Side-chain swaps in a nanobody against TnpV

The target is the TnpV protein from Bacillota: MKQAVELNYKERDWIMYPDIQNSNSREADETPLGKYGQMALSYLKEYHPHRYTYLLMEGELLPTMHRVNEEAHNYLNTIMEQMLKNDPISDPSDTYRSYQHRMQLMATAEEITLAEIVYKPR

The starting nanobody, numbered sequentially along its chain, is: QVQLQESGGGLVQPGGSLRLSCAASGSTSSIRAMGWYRQVPGKERELVATILRNGGTTFADSARGRFTISRGNAKNTVYLQMNNLKPEDTAVYYCWSFINDGTIRETWGQGTQVTVSS

All structures and outcomes here are model predictions, and experiments might show something different.

1. R32F, in CDR1, ranks higher than the starting design. The arginine formed a salt bridge with target E116, whereas the phenylalanine stays against E116 and also reaches the hydrophobic I79 and I112. Binder R53 now pairs with E116, though binder N100 loses its hydrogen bond to target Y75. Covering nonpolar surface probably accounts for the improvement, and this variant becomes the parent.

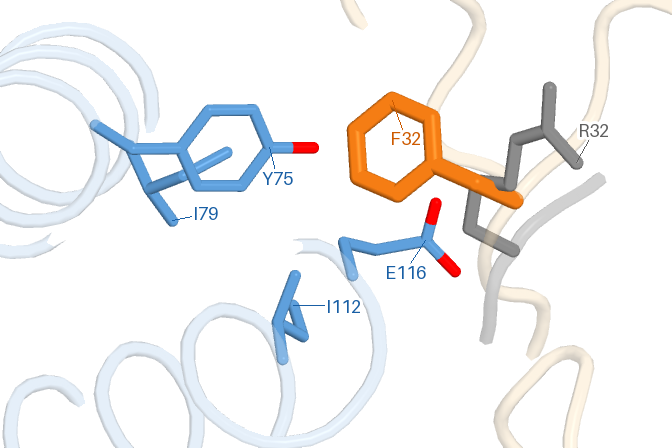
R32F near target Y75, I79, I112 and E116, with the old side chain gray, the new one orange and target residues blue. Here and below, any dashes link polar atoms that lie close in one sampled model; the text follows the consensus of the predictions, so the two can differ.

2. F32H is strongly disfavored by the calculation. The model cannot place this variant on the target with confidence, so its contacts offer no explanation. Histidine, though also a flat ring, is more polar and may be a poor partner for the target's isoleucines. F32 stays.

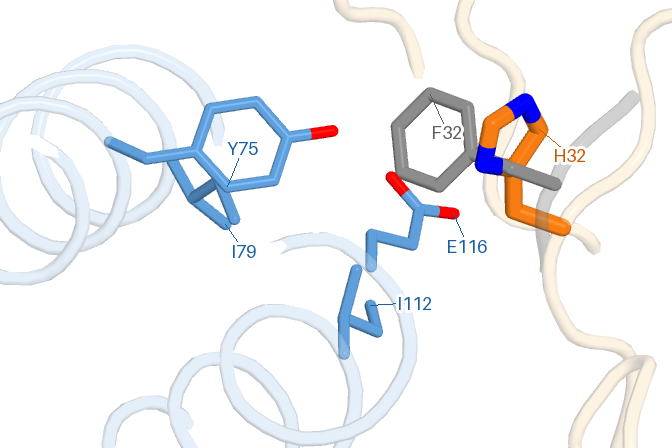
F32H beside target Y75, I79, I112 and E116.

3. With R53F, in CDR2, predicted affinity is lower. The arginine paired with target E116, despite lying near the positive K120, while the phenylalanine finds no consistent contact. Giving up a polar interaction for nothing in return is the likely cost, and the parent keeps R53.

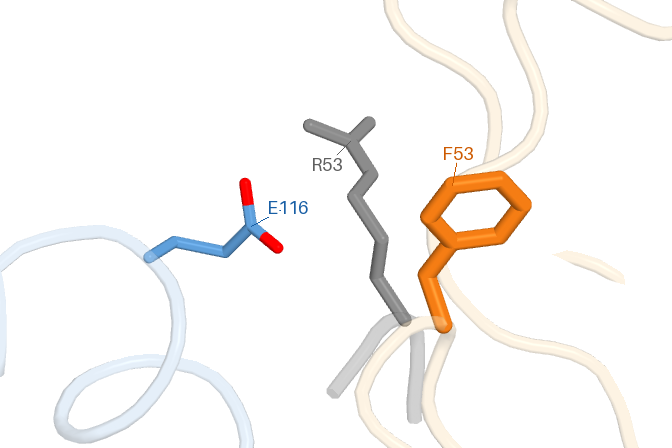
R53F beside target E116.

4. F32N brings a large predicted loss. Asparagine hydrogen-bonds to target E116 but no longer reaches I79 or I112, and binder F98 loses contact with target Q82 and M83. The new hydrogen bond apparently cannot replace the nonpolar contacts, so the swap is dropped.

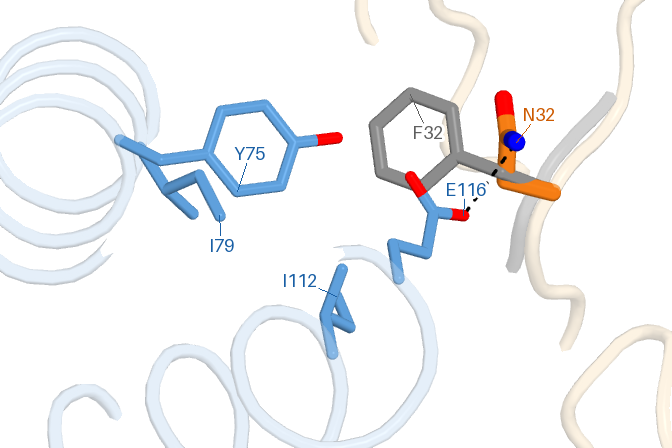
F32N with target Y75, I79, I112 and E116.

5. The calculation favors T58I, in CDR2. Threonine hydrogen-bonded to target T108 and rested against E111; isoleucine keeps only the E111 contact. The contacts alone do not explain the gain, though a greasier side chain may cover the carbon portion of the glutamate better. The parent now carries R32F + T58I.

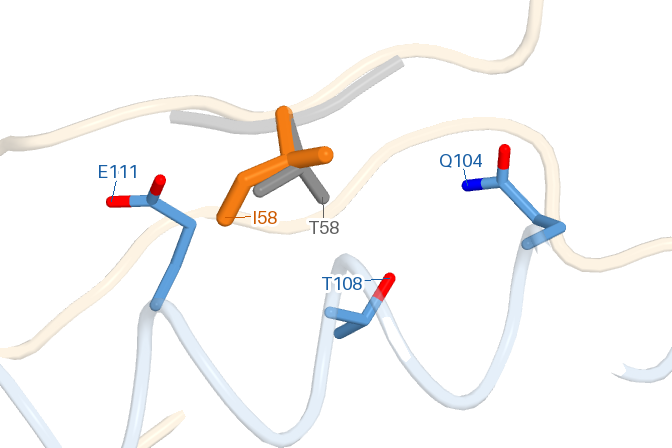
T58I near target Q104, T108 and E111.

6. L52S, also in CDR2, ranks lower. Leucine lay across target E111 and I112, while the smaller serine hydrogen-bonds to E111 and lets go of I112. Despite new contacts elsewhere, uncovering that isoleucine seems to cost more than the hydrogen bond repays. L52 is retained.

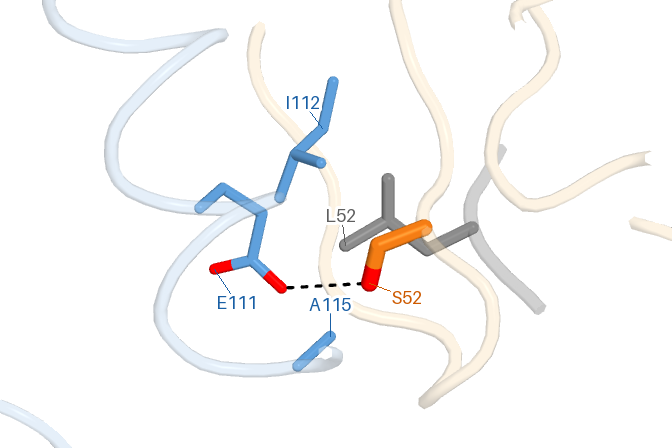
L52S with target E111, I112 and A115.

7. I104L, in CDR3, is a predicted loss. In the parent, isoleucine touches target Y75, T78 and I79, and leucine reaches only Y75 and T78. Binder F32 also parts from target I79, and binder F98 from I112. Since the two side chains are isomers, shape probably matters here as well as hydrophobicity. The parent is unchanged.

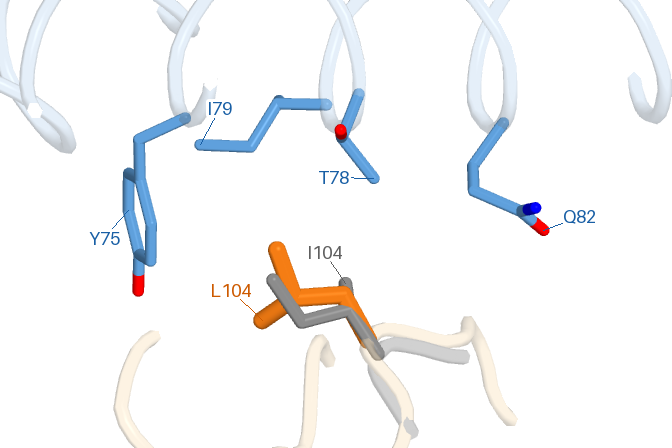
I104L beside target Y75, T78, I79 and Q82.

8. R53S ranks about level with the parent. Serine replaces the salt bridge to target E116 with a hydrogen bond and removes the positive charge near K120. Taken with R53F, this suggests that a polar link to E116 is useful but need not be charged. With no gain, R53 remains.

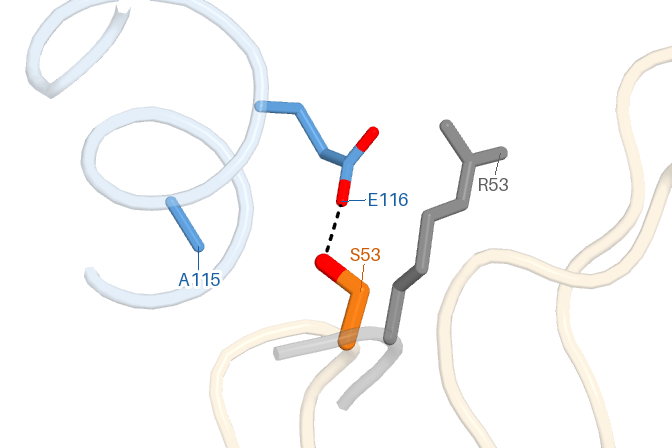
R53S near target A115 and E116.

9. Predicted affinity is much lower with I104T. Threonine branches like isoleucine but is shorter and polar, and it keeps target T78 while losing Y75 and I79. Binder F32 again separates from I79. Branching alone appears insufficient without the nonpolar reach, and I104 is kept.

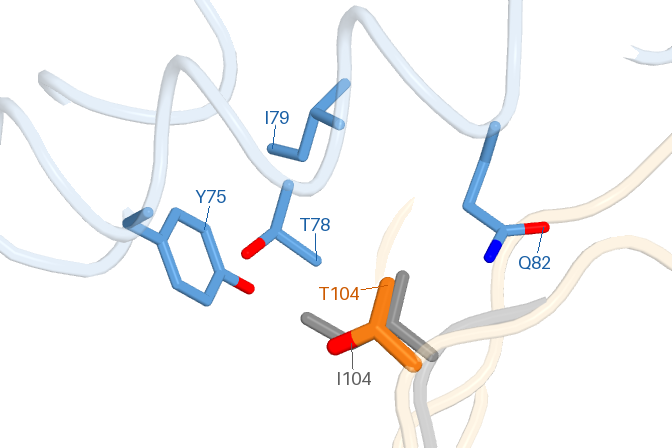
I104T with target Y75, T78, I79 and Q82.

10. I58F ranks far lower. Both side chains lie against target E111, so the contacts do not account for the drop. A broad, rigid ring may fit poorly where isoleucine sits comfortably. The swap is discarded.

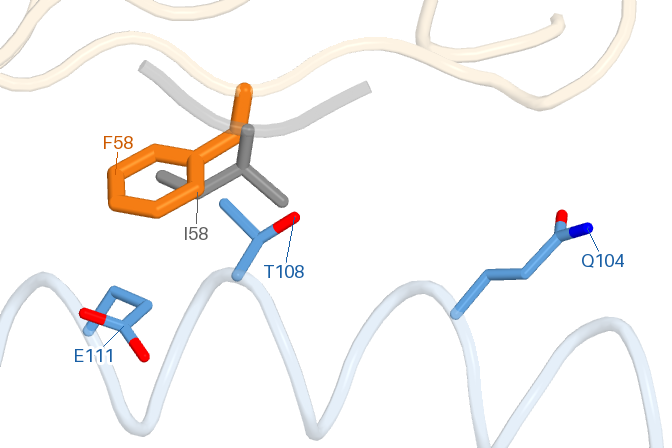
I58F beside target Q104, T108 and E111.

11. The calculation strongly disfavors I104S. No reliable bound arrangement emerges, leaving nothing to compare with the isoleucine's contacts to target Y75, T78 and I79. The result is consistent with I104T, since a small polar side chain would leave this patch largely uncovered. I104 stays.

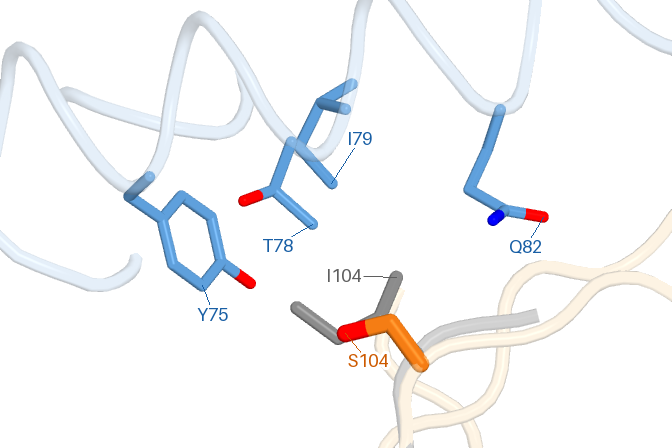
I104S laid onto the parent's pose, near target Y75, T78, I79 and Q82.

12. F32H, now on the parent containing I58, is again a large predicted loss. This time histidine is modelled hydrogen-bonding to target E116, away from I79 and I112. The nanobody shifts, and its L47 and T50 come off target T108. As with asparagine, a polar bond seems a poor trade for covering the isoleucines, and F32 is kept.

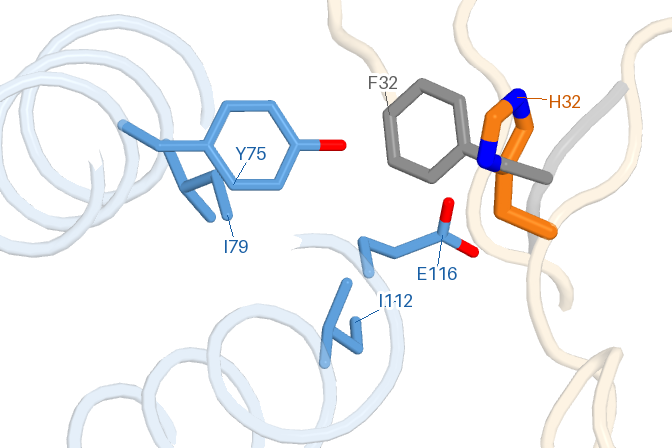
F32H near target Y75, I79, I112 and E116.

13. E106M, in CDR3, gives a predicted gain. Glutamate hydrogen-bonded to target N86, whereas methionine nestles against both M83 and N86. In the binder's framework, Y37 gains a hydrogen bond to target D87 and R45 settles against the same residue, while L47 loses target L105. A flexible, uncharged chain plausibly suits the nonpolar M83 better than a carboxylate does. The parent becomes R32F + T58I + E106M.

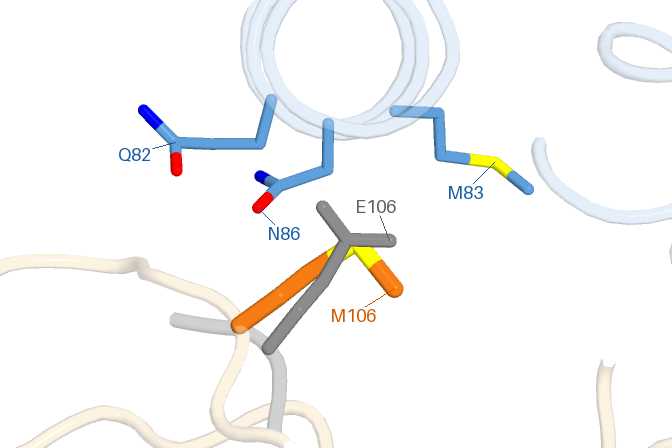
E106M with target Q82, M83 and N86.

14. On this parent, R53S leaves predicted affinity essentially unchanged. A hydrogen bond to target E116 again stands in for the salt bridge, supporting the idea that either polar link will serve. The parent retains arginine.

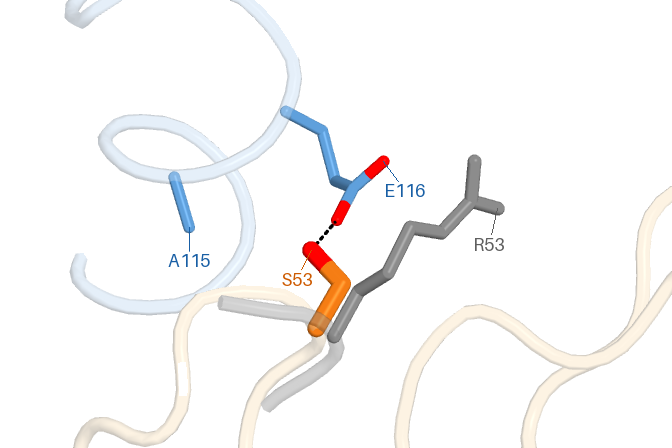
R53S beside target A115 and E116.

15. I58M ranks about the same as the parent. Methionine keeps the contact with target E111 and extends to T108, without evident benefit. The site seems to accept either aliphatic side chain, in contrast to the aromatic ring. I58 remains.

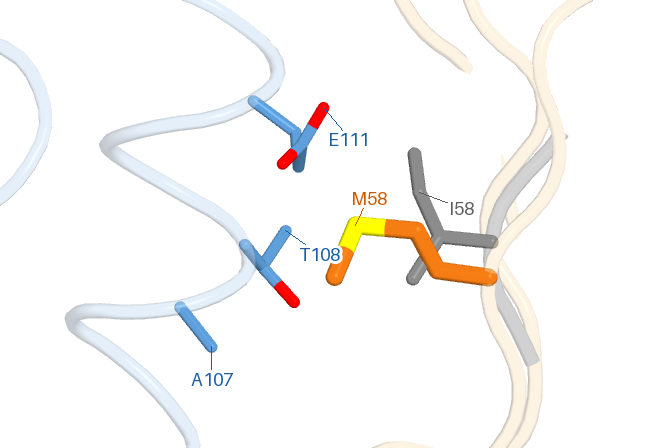
I58M near target A107, T108 and E111.

16. A33V, in CDR1, is neither favored nor disfavored by the calculation. Alanine and valine both touch target I112. There appears to be room for the extra methyl groups but little reward for them, so A33 stays.

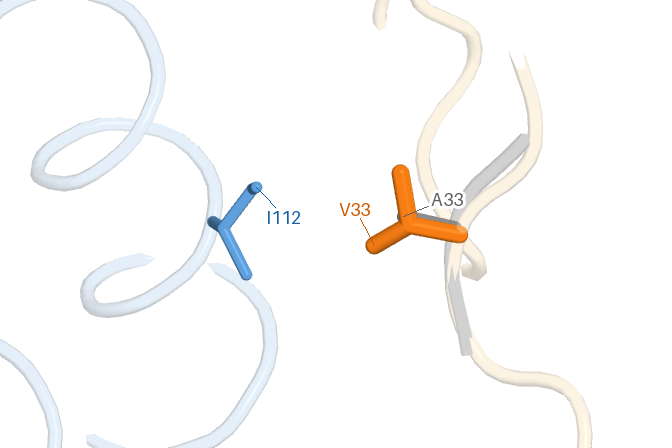
A33V beside target I112.

17. R105N, in CDR3, produces no clear predicted gain or loss. Arginine and asparagine each only graze target Q82, which suggests that this binder position contributes little to the interface. The swap is not carried forward.

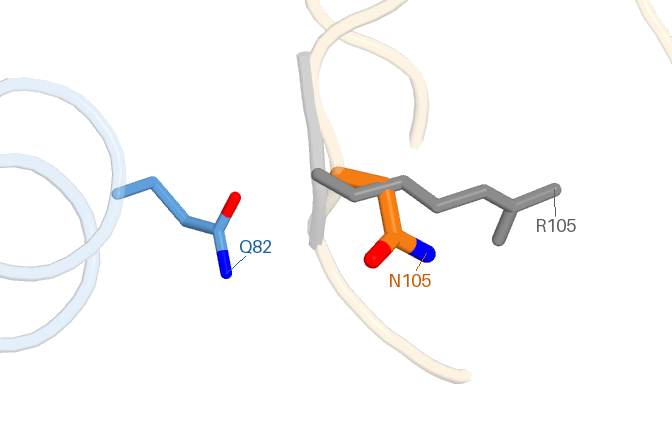
R105N near target Q82.

The best design overall is R32F + T58I + E106M, which ranks far higher than the start and has a confidently predicted interface: QVQLQESGGGLVQPGGSLRLSCAASGSTSSIFAMGWYRQVPGKERELVATILRNGGTIFADSARGRFTISRGNAKNTVYLQMNNLKPEDTAVYYCWSFINDGTIRMTWGQGTQVTVSS

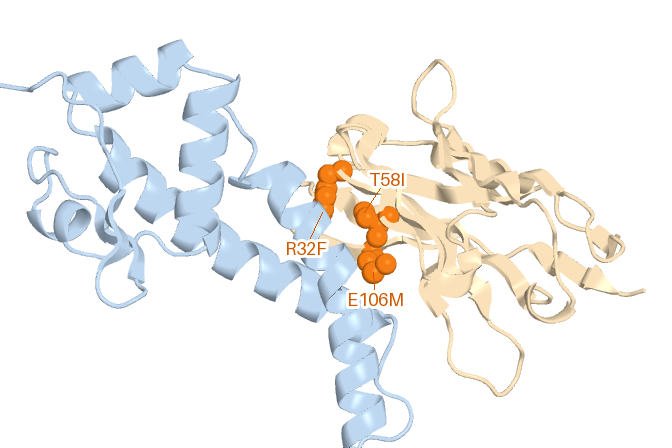
The final complex, with the target pale blue, the binder pale orange and the side chains that differ from the start as orange spheres.

Against TnpV, the predictions favor well-fitted nonpolar side chains over the target's helical surface around Y75, I79, M83 and I112. They prefer phenylalanine at binder position 32 for I79 and I112, leucine at 52 for E111 and I112, isoleucine at 104 for Y75 and T78, and methionine at 106 for M83 and N86. Position 58, against target E111, does best with isoleucine or methionine, and position 33 accepts alanine or valine. Binder F98 also spans this surface, although it was never swapped.

Polar contacts complete the modelled interface. Binder position 53 is best served by a partner for target E116, either arginine or serine. The framework residues Y37, E44, R45 and W108, also untested, make polar contacts around target N86, D87, S90 and R97. The predictions argue against polar replacements at binder positions 32, 52 and 104, even where they add a hydrogen bond, and against phenylalanine at 53 or 58. Hydrophobicity must also come in a suitable shape: at 104, even leucine ranks below isoleucine.